Scientist: The target is the MmcQ/YjbR family DNA-binding protein from Weissella: MSSDELMILVEDTIKAKLVYPFNAGNMHSKIIYHVYENERNDKMIAMVYEVKNKVYINLKLTPEHVDQVVEIAGVSRGFHMSKRHWVTIDINNTDVSQAELVKMLHESERLIANF

The starting antibody Fv, numbered sequentially along each chain, is: VH: EVKLEESGGGLVQPGGSMKLSCAASGFDYKAGQLDWVRQSPEKGLEWVAEIWSTRVIVAIHYAESVKGRFTVSRDDSKSSVYLQMNSLRAEDTGIYYCSGIVFEYWGQGTLVTVSA VL: QVVLTQSPGIMSASPGEKVTITCSASSSVHFFYWFQQKPGTSPKLWIYSARNLESGVPARFRGSGSGTSYSLTISRMEAEDAATYYCQQSGNPPLTFGGGTKLEIK

Computed backbone of the complex, before any changes:
């Protein structure tokens, strides 16, 4: 799954706006961060990025769910985010199935909508 | 608001066939992210099938008890999902629900009775 | 396939009593849900991701657990809480439900 395909999956799964807070204006990041925000409160639901030919997605989960899913191969605690509430998934090197990824996307969307 | 409505249930003889429909209304996203779940006094709630489709992936899975006999399909133009049930058995008797968006939405159910 | 075993199958509680319903999994699960169902109605998602109350669920409900052991707790039983409660794991197919716990008001 390419980063473009993952972006299409996210856009088909959740209601969000795509923004580039780390790649706009005077930001000098070499990595393109595709940030999906809740349309009403502007909070991040998901972030898609590629580093050294690996495609990653960051998602918000409940702290208990984070503790459970980090046991799955290819899932780690969130990069530069609350390690209690966020996970990073190496999407092409994980035991997370596509159906499970969709469930995580819906959870992140719901948590952010209720924030 | 999303609403789901099942239809097509009724009385059928063992070995017969029946097609259930799940009509979705109030959709904010693409149709076809649905599960079929059935309920009987003997088995309680039992997951039957899922159909999940985006522009990049398709996930269709069946419970082992219905594999080869049941087929899920969708018609996006009608915002509907279908469950084709063949070779029906007495143990397939129950109320059939469609449920969507990771079980957030449930229809009212449609009764299927498989009896001689 | 993951087998979910709920306990008890049936129980009664007086108003104000603490209620605990348990669900045991045959192997570790990573996606776990609770549903409430009243007679003549469809199941309702009640608790998602083991701990999170669905919108509209009273704060007296609590979910807990991880791995193979989960519970639903009502801090103070109310008459409207009388229902059947189902646990569910929603990881990789096949998705499975527990047998249910019927909670009655005394």
């Amino acid at each position: 799954m390419s980063s473009d395909e993952l972006m299409i999956l996210v856009e088909d799964t959740i209601k969000a706006k795509l923004v580039y807070p780390f790649n706009a204006g005077n930001m000098h990041s070499k990595i393109i961060y595709h940030v999906y925000e809740n349309e009403r409160n502007d909070k991040m639901i998901a972030m898609v990025y590629e580093v050294k030919n690996k495609v990653y997605i960051n998602l918000k989960l409940t702290p208990e769910h984070v503790d459970q899913v980090v046991e799955i191969a290819g899932v780690s605690r969130g990069f530069h985010m609350s390690k209690r509430h966020w996970v990073t998934i190496d999407i092409n090197n994980t035991d997370v199935s596509q159906a499970e990824l969709v469930k995580m996307l819906h959870e992140s969307e719901r948590l952010i909508a209720n924030f | 608001e999303v609403k789901l409505e099942e239809s097509g249930g009724g009385l059928v003889q063992p070995g017969g066939s029946m097609k259930l429909s799940c009509a979705a209304s109030g959709f904010d996203y693409k149709a076809g992210q649905l599960d079929w779940v059935r309920q009987s006094p003997e088995k309680g709630l039992e997951w039957v099938a899922e159909i999940w489709s985006t522009r990049v992936i398709v996930a269709i899975h069946y419970a082992e008890s219905v594999k080869g006999r049941f087929t899920v399909s969708r018609d996006d133009s009608k915002s509907s999902v279908y469950l084709q049930m063949n070779s029906l058995r007495a143990e397939d008797t129950g109320i059939y629900y469609c449920s969507g968006i990771v079980f957030e939405y449930w229809g009212q159910g449609t009764l299927v009775t498989v009896s001689a | 396939q993951v087998v979910l075993t709920q306990s008890p199958g049936i129980m009664s509680a007086s108003p104000g009593e603490k209620v605990t319903i348990t669900c045991s999994a045959s192997s570790s699960v990573h996606f776990f849900y609770w549903f409430q169902q009243k007679p003549g109605t469809s199941p309702k998602l009640w608790i998602y991701s083991a701990r999170n109350l669905e919108s509209g669920v009273p704060a007296r409900f609590r979910g807990s657990g991880s791995g193979t052991s989960y519970s639903l707790t009502i801090s103070r039983m109310e008459a409207e809480d009388a229902a059947t409660y189902y646990c569910q794991q929603s990881g990789n197919p096949p998705l499975t439900f527990g047998g249910g716990t019927k909670l009655e008001i005394k």

Colleague: All structures here are predicted, and every outcome comes from scoring their interfaces rather than from measurement.

Scientist: How does the first mutant, heavy V56W with light F31W, fare?

Colleague: It is far inferior to the start by the score. Heavy V56 in CDR-H2 rests against target E5 and I8, while light F31 in CDR-L1 nestles among target H65, E100, K103 and M104. Tryptophan may be too bulky at either site, but the mutant cannot be placed reliably.

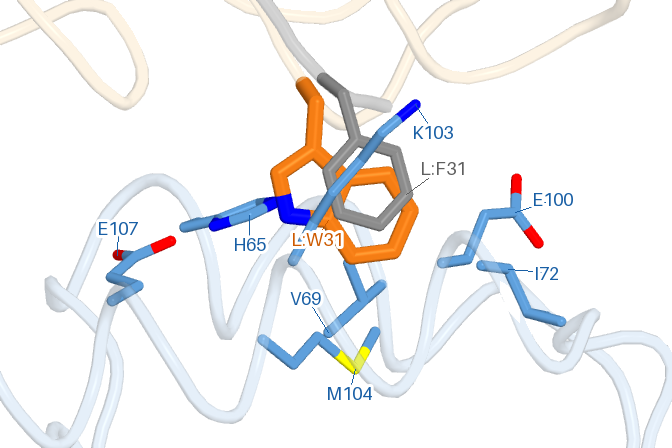
Light F31W is overlaid on the earlier pose, with the old side chain gray, the new one orange, and target residues including H65, E100 and M104 blue. Only one of the repeated predictions is pictured each time, with dashes for its possible hydrogen bonds; only those that persist from model to model count as bonds in the text.

Scientist: What about light S49K, in CDR-L2?

Colleague: By the score, it is far inferior. The small serine touches target H65 and hydrogen-bonds to target E107. Lysine might seem a good partner for that glutamate, yet no dependable complex emerges, perhaps because the long side chain lacks room.

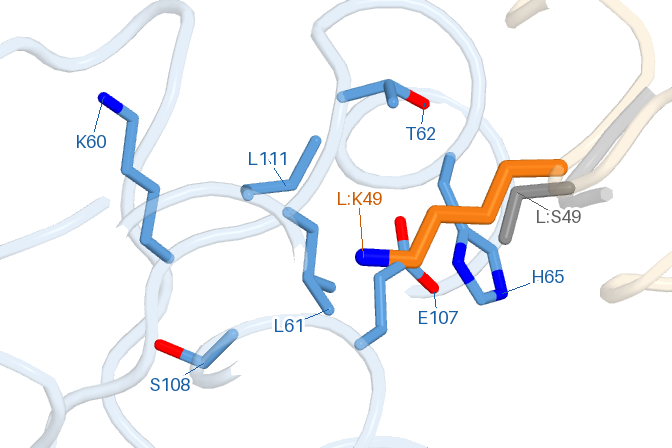
Light S49K is overlaid on the earlier pose near target H65, E107 and L111.

Scientist: And light S49Q together with heavy R55N?

Colleague: That pair also scores as far inferior, and its placement is uncertain. Heavy R55 in CDR-H2 lies against target I8 and holds target D12 through a salt bridge and a backbone hydrogen bond. Asparagine gives up the charge, while glutamine may crowd light position 49. Either could be responsible.

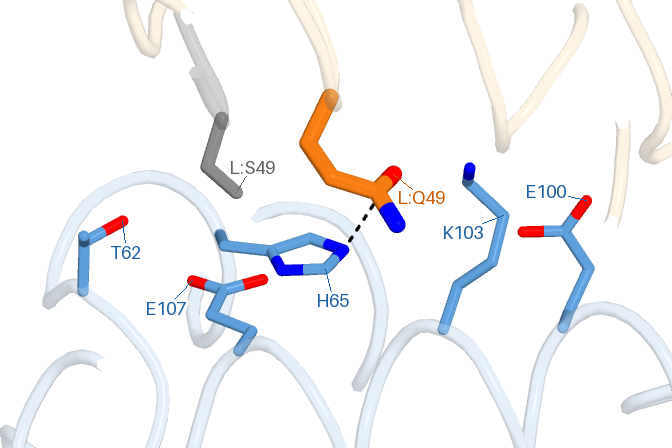
Light S49Q appears with target T62, H65 and E107.

Scientist: What happens with light Y48L and light G91Y?

Colleague: The score puts it far below the start. Light Y48, a framework residue, leans on target R110, and light G91 in CDR-L3 makes a backbone hydrogen bond to target K103. Removing one ring or adding the other could hurt, but there is no trustworthy arrangement to inspect.

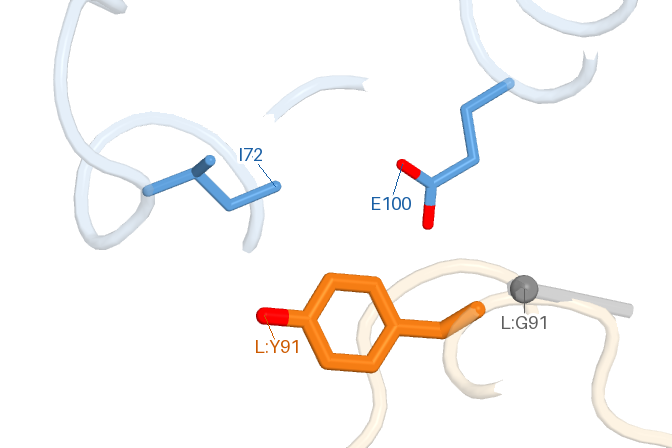
Light G91Y is overlaid on the earlier pose beside target I72 and E100.

Scientist: How about heavy E104M with light N52E?

Colleague: They are about level by the score, so the start remains the running best. Originally, heavy E104 in CDR-H3 only grazes target R110, as light N52 in CDR-L2 does target T62 and L111. Both replacements sit more fully against those neighbours, with no net benefit.

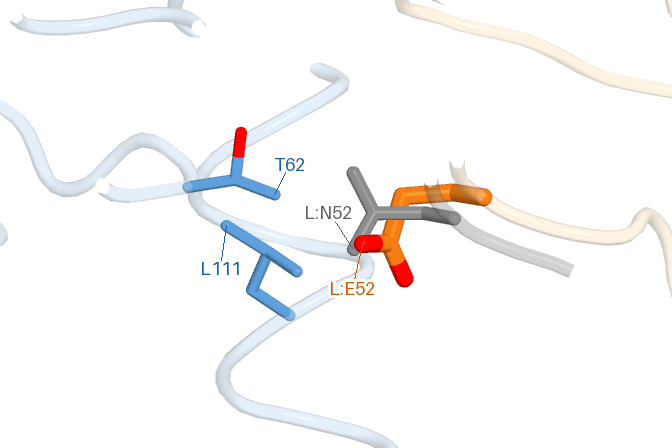
Light N52E is shown with target T62 and L111.

Scientist: What do heavy T54H and light S90E do?

Colleague: They make a mutant that is far inferior by the score. Heavy T54 in CDR-H2 contacts target L9 and D12, and light S90 in CDR-L3 has a backbone hydrogen bond to target K103. Both replacements are larger and might fit poorly, though the prediction is too unsure to show it.

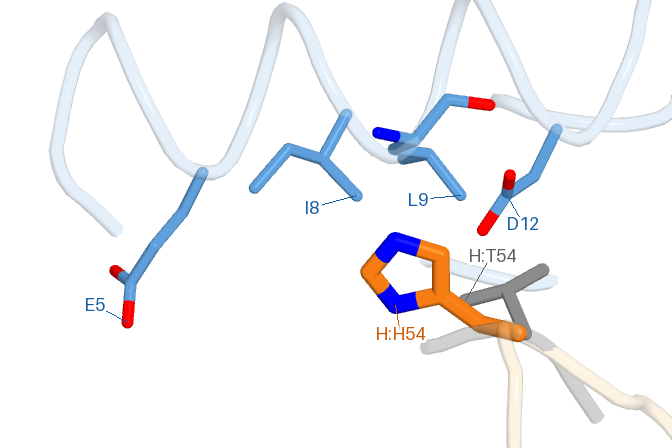
Heavy T54H is overlaid on the earlier pose near target L9 and D12.

Scientist: And heavy W52L, in CDR-H2?

Colleague: This one is superior by the score and becomes the running best. Tryptophan touches target L9 and V102, whereas leucine touches target Q98 and V102. Nearby, heavy E50 gains a salt bridge to target K103. The smaller side chain plausibly preserves hydrophobic contact while letting those charges meet.

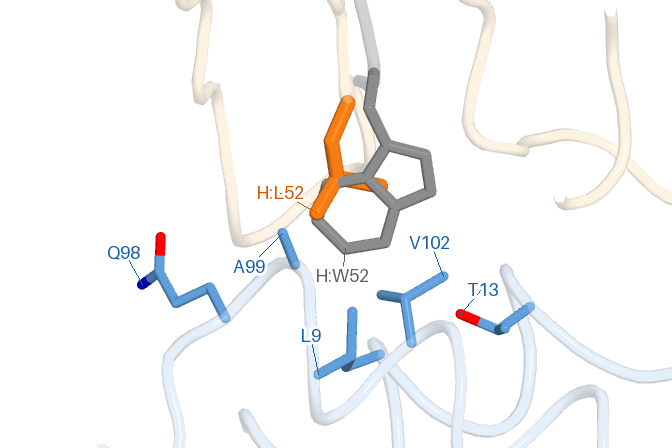
Heavy W52L is shown among target L9, Q98 and V102.

Scientist: On that background, what about light H30Q with light G91S?

Colleague: The result is inferior by the score. At light position 30 in CDR-L1, glutamine keeps the backbone hydrogen bond to target H65 and the contact with target I72, but loses target Q68. Light S91 merely brushes target E100, without glycine's backbone bond to target K103. Heavy E50 loses its bridge too, so poorer engagement of that lysine may be the cost.

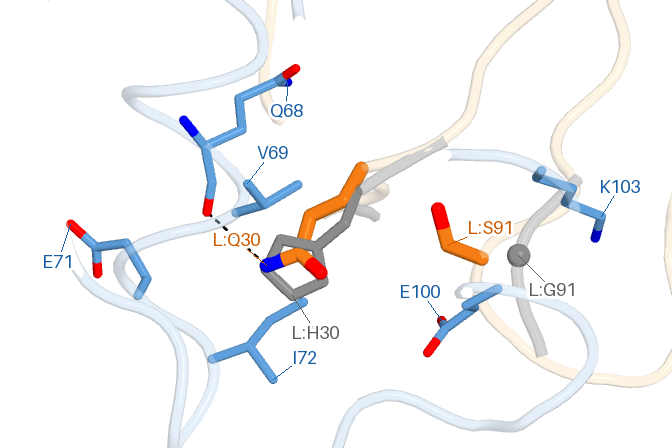
Light H30Q and G91S appear with target Q68, I72, E100 and K103.

Scientist: What does heavy V102T do in CDR-H3?

Colleague: It roughly ties by the score and is not kept. Threonine, shaped much like valine, retains the contact with target K103 and the backbone hydrogen bond to target R110, and trades packing against target H106 for a hydrogen bond. Light S49 loses a hydrogen bond to target H65 and light N52 leaves target T62, possibly offsetting any gain.

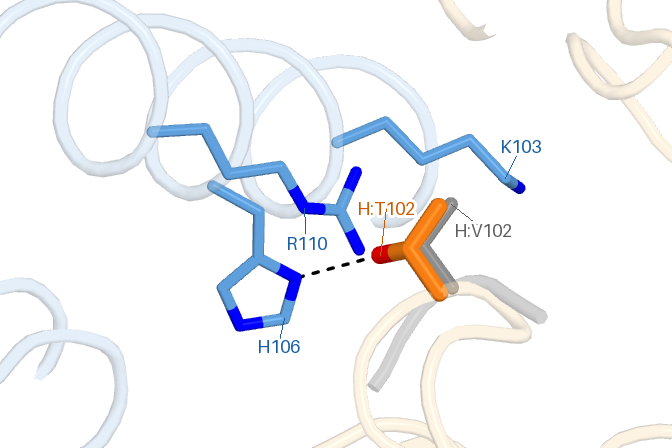
Heavy V102T is drawn with target K103, H106 and R110.

Scientist: And light N92S, in CDR-L3?

Colleague: The score is essentially unchanged, and the running best stays. Asparagine hydrogen-bonds to target S97 and rests against target E100, while serine hydrogen-bonds to both. That may be balanced by losing heavy E50's bridge to target K103 and light S49's bond to target H65.

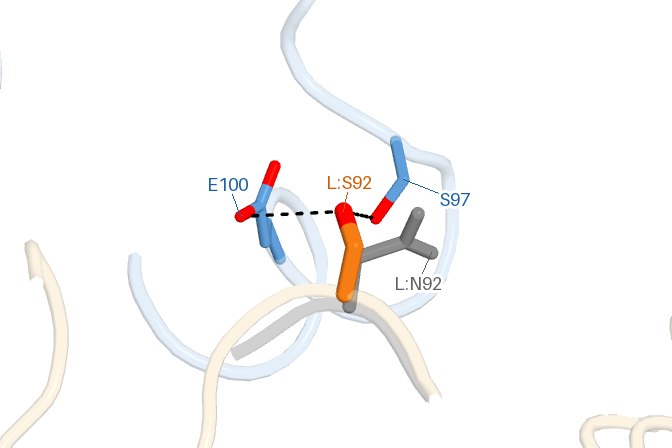
Light N92S is shown beside target S97 and E100.

Scientist: How does heavy V56H with heavy V102E turn out?

Colleague: Far inferior, by the score. Heavy V56 covers target E5, I8 and L9, but histidine scarcely reaches target D12. Heavy E102 forms a salt bridge to target R110 in place of valine's contacts, including those with target K103 and H106. The antibody shifts, and heavy T54 and R55 lose contacts too. The new charge pair apparently cannot repay so much lost packing.

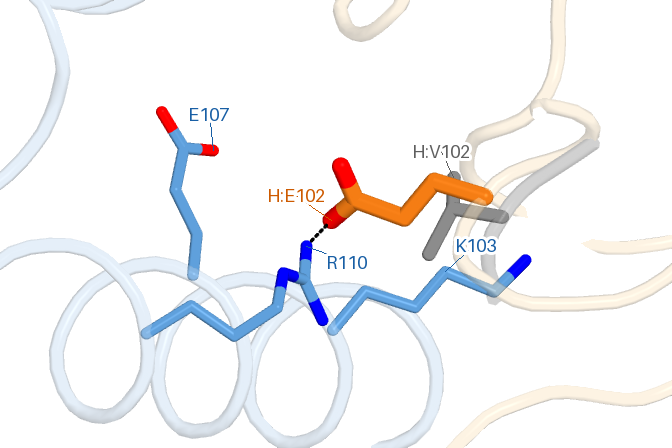
Heavy V102E appears near target K103, E107 and R110, with the old binder overlaid on the new pose.

Scientist: What about light F31L alone?

Colleague: It proves far inferior by the score. Phenylalanine fills the space among target H65, E100, K103 and M104, and with leucine no convincing docking is predicted. Since leucine is also hydrophobic, the ring's size and flat shape probably matter.

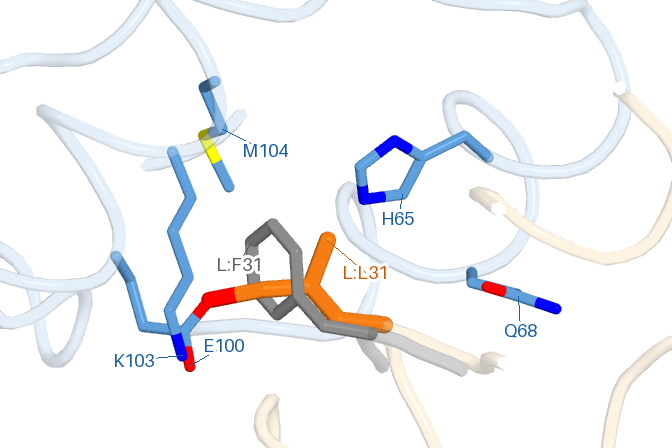
Light F31L is shown among target H65, E100, K103 and M104.

Scientist: Suppose heavy V102T is combined with light H30R?

Colleague: The score rates that superior, and both edits join the running best. Arginine keeps histidine's links to target H65 and I72, gives up target Q68, and reaches target E100 for a salt bridge. Threonine again hydrogen-bonds to target H106. Elsewhere, heavy R55 bridges to target E11 and heavy Q33 meets target V102, while light S49 leaves target H65. Threonine alone is neutral, which points to the arginine or to the combination.

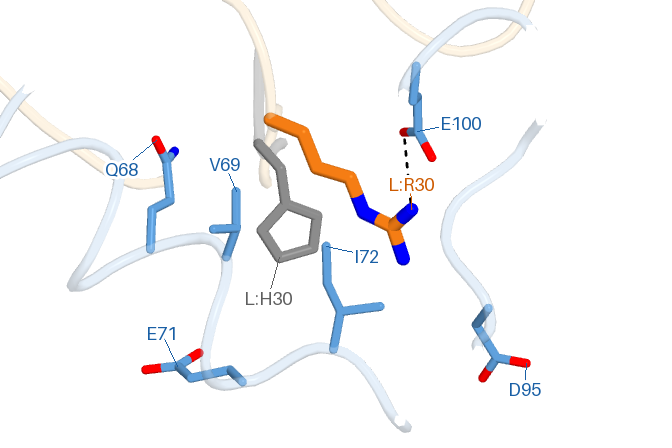
Light H30R is drawn with target Q68, I72 and E100.

Scientist: What comes of heavy A31V with light E54A?

Colleague: Superior by the score, this becomes the running best. Heavy A31 in CDR-H1 just skims target D12, and light E54 in the framework forms a salt bridge with target R110. Neither replacement keeps a consistent contact, although heavy Y29 now lies against target K15. The contacts do not really explain the gain.

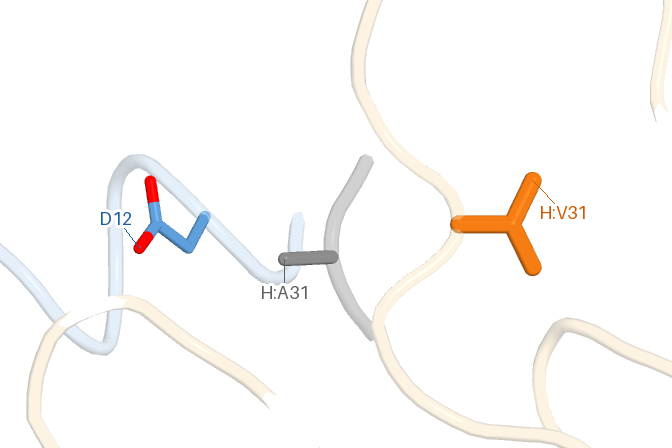
Heavy A31V is shown with target D12.

Scientist: And heavy I57S with light R30N?

Colleague: That mutant is far inferior by the score. Heavy I57 in CDR-H2 nestles against target M1, L9 and Q98, all of which serine abandons. Light N30 keeps only target I72, losing the bridge to target E100. The antibody moves and makes some new contacts, but its bridges to target K15 and K103 break. Lost hydrophobic packing and lost charge could both contribute.

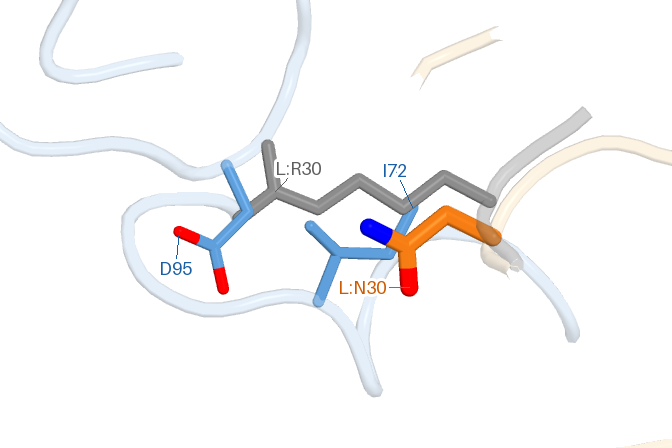
Light R30N appears near target I72 and D95, with the old binder overlaid on the new pose.

Scientist: What about heavy Q33Y with heavy T54H?

Colleague: By the score, it is inferior to the running best. In CDR-H1, tyrosine keeps glutamine's contact with target V102 and adds packing and a hydrogen bond with target K103. Histidine touches target L9 and D12, as threonine does. Light S90 gains a backbone bond to target K103, but light Y48 and N92 lose packing against target E107 and S97, respectively. The added bulk may unsettle the light chain's fit, though neither edit is isolated.

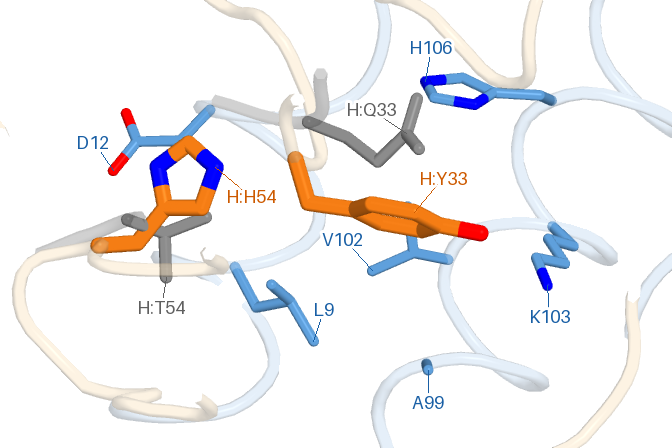
Heavy T54H and Q33Y are shown with target L9, D12, V102 and K103.

Scientist: Which design is best overall?

Colleague: The one carrying heavy A31V, W52L and V102T with light H30R and E54A. It is far superior to the start by the score, and its interface is predicted with confidence. Its sequence is: VH: EVKLEESGGGLVQPGGSMKLSCAASGFDYKVGQLDWVRQSPEKGLEWVAEILSTRVIVAIHYAESVKGRFTVSRDDSKSSVYLQMNSLRAEDTGIYYCSGITFEYWGQGTLVTVSA VL: QVVLTQSPGIMSASPGEKVTITCSASSSVRFFYWFQQKPGTSPKLWIYSARNLASGVPARFRGSGSGTSYSLTISRMEAEDAATYYCQQSGNPPLTFGGGTKLEIK

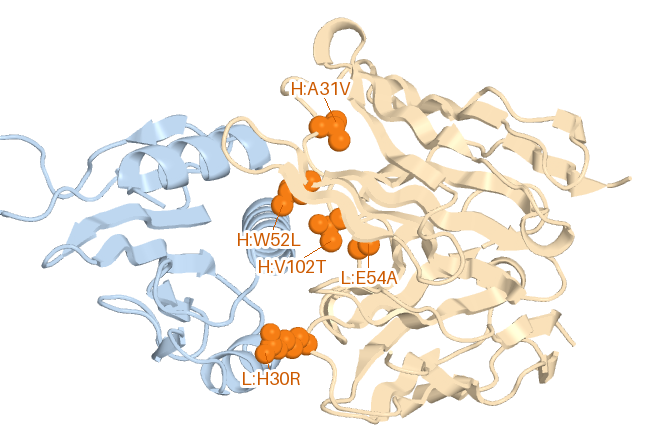
The whole final complex shows the target in pale blue and the binder in pale orange, with side chains that differ from the start as orange spheres.

Scientist: So what does this target want from a binder?

Colleague: The predictions favor moderately sized hydrophobic side chains against its helices: heavy L52, V56 and I57 together cover target I8, L9, Q98 and V102. They also favor phenylalanine at light 31, among target H65, E100, K103 and M104, and a small serine at light 49 beside target E107.

Around that packing, they favor complementary charges. Heavy D28, E50, R55 and E104 pair with target K15, K103, D12 and R110, respectively, and light R30 and R51 with target E100 and E64. Not every bridge appears essential, since light E54's is dispensable. Compact residues supply hydrogen bonds, from heavy T102 to target H106 and from light S90 and G91 to target K103.

The clearest things to avoid are leucine at light 31 and lysine at light 49. Larger residues at heavy 54 and 56 or light 90 and 91, and serine at heavy 57, also look unfavorable, though that evidence comes only from paired edits. An extra contact does not by itself improve predicted binding, so each one needs weighing against what is lost elsewhere.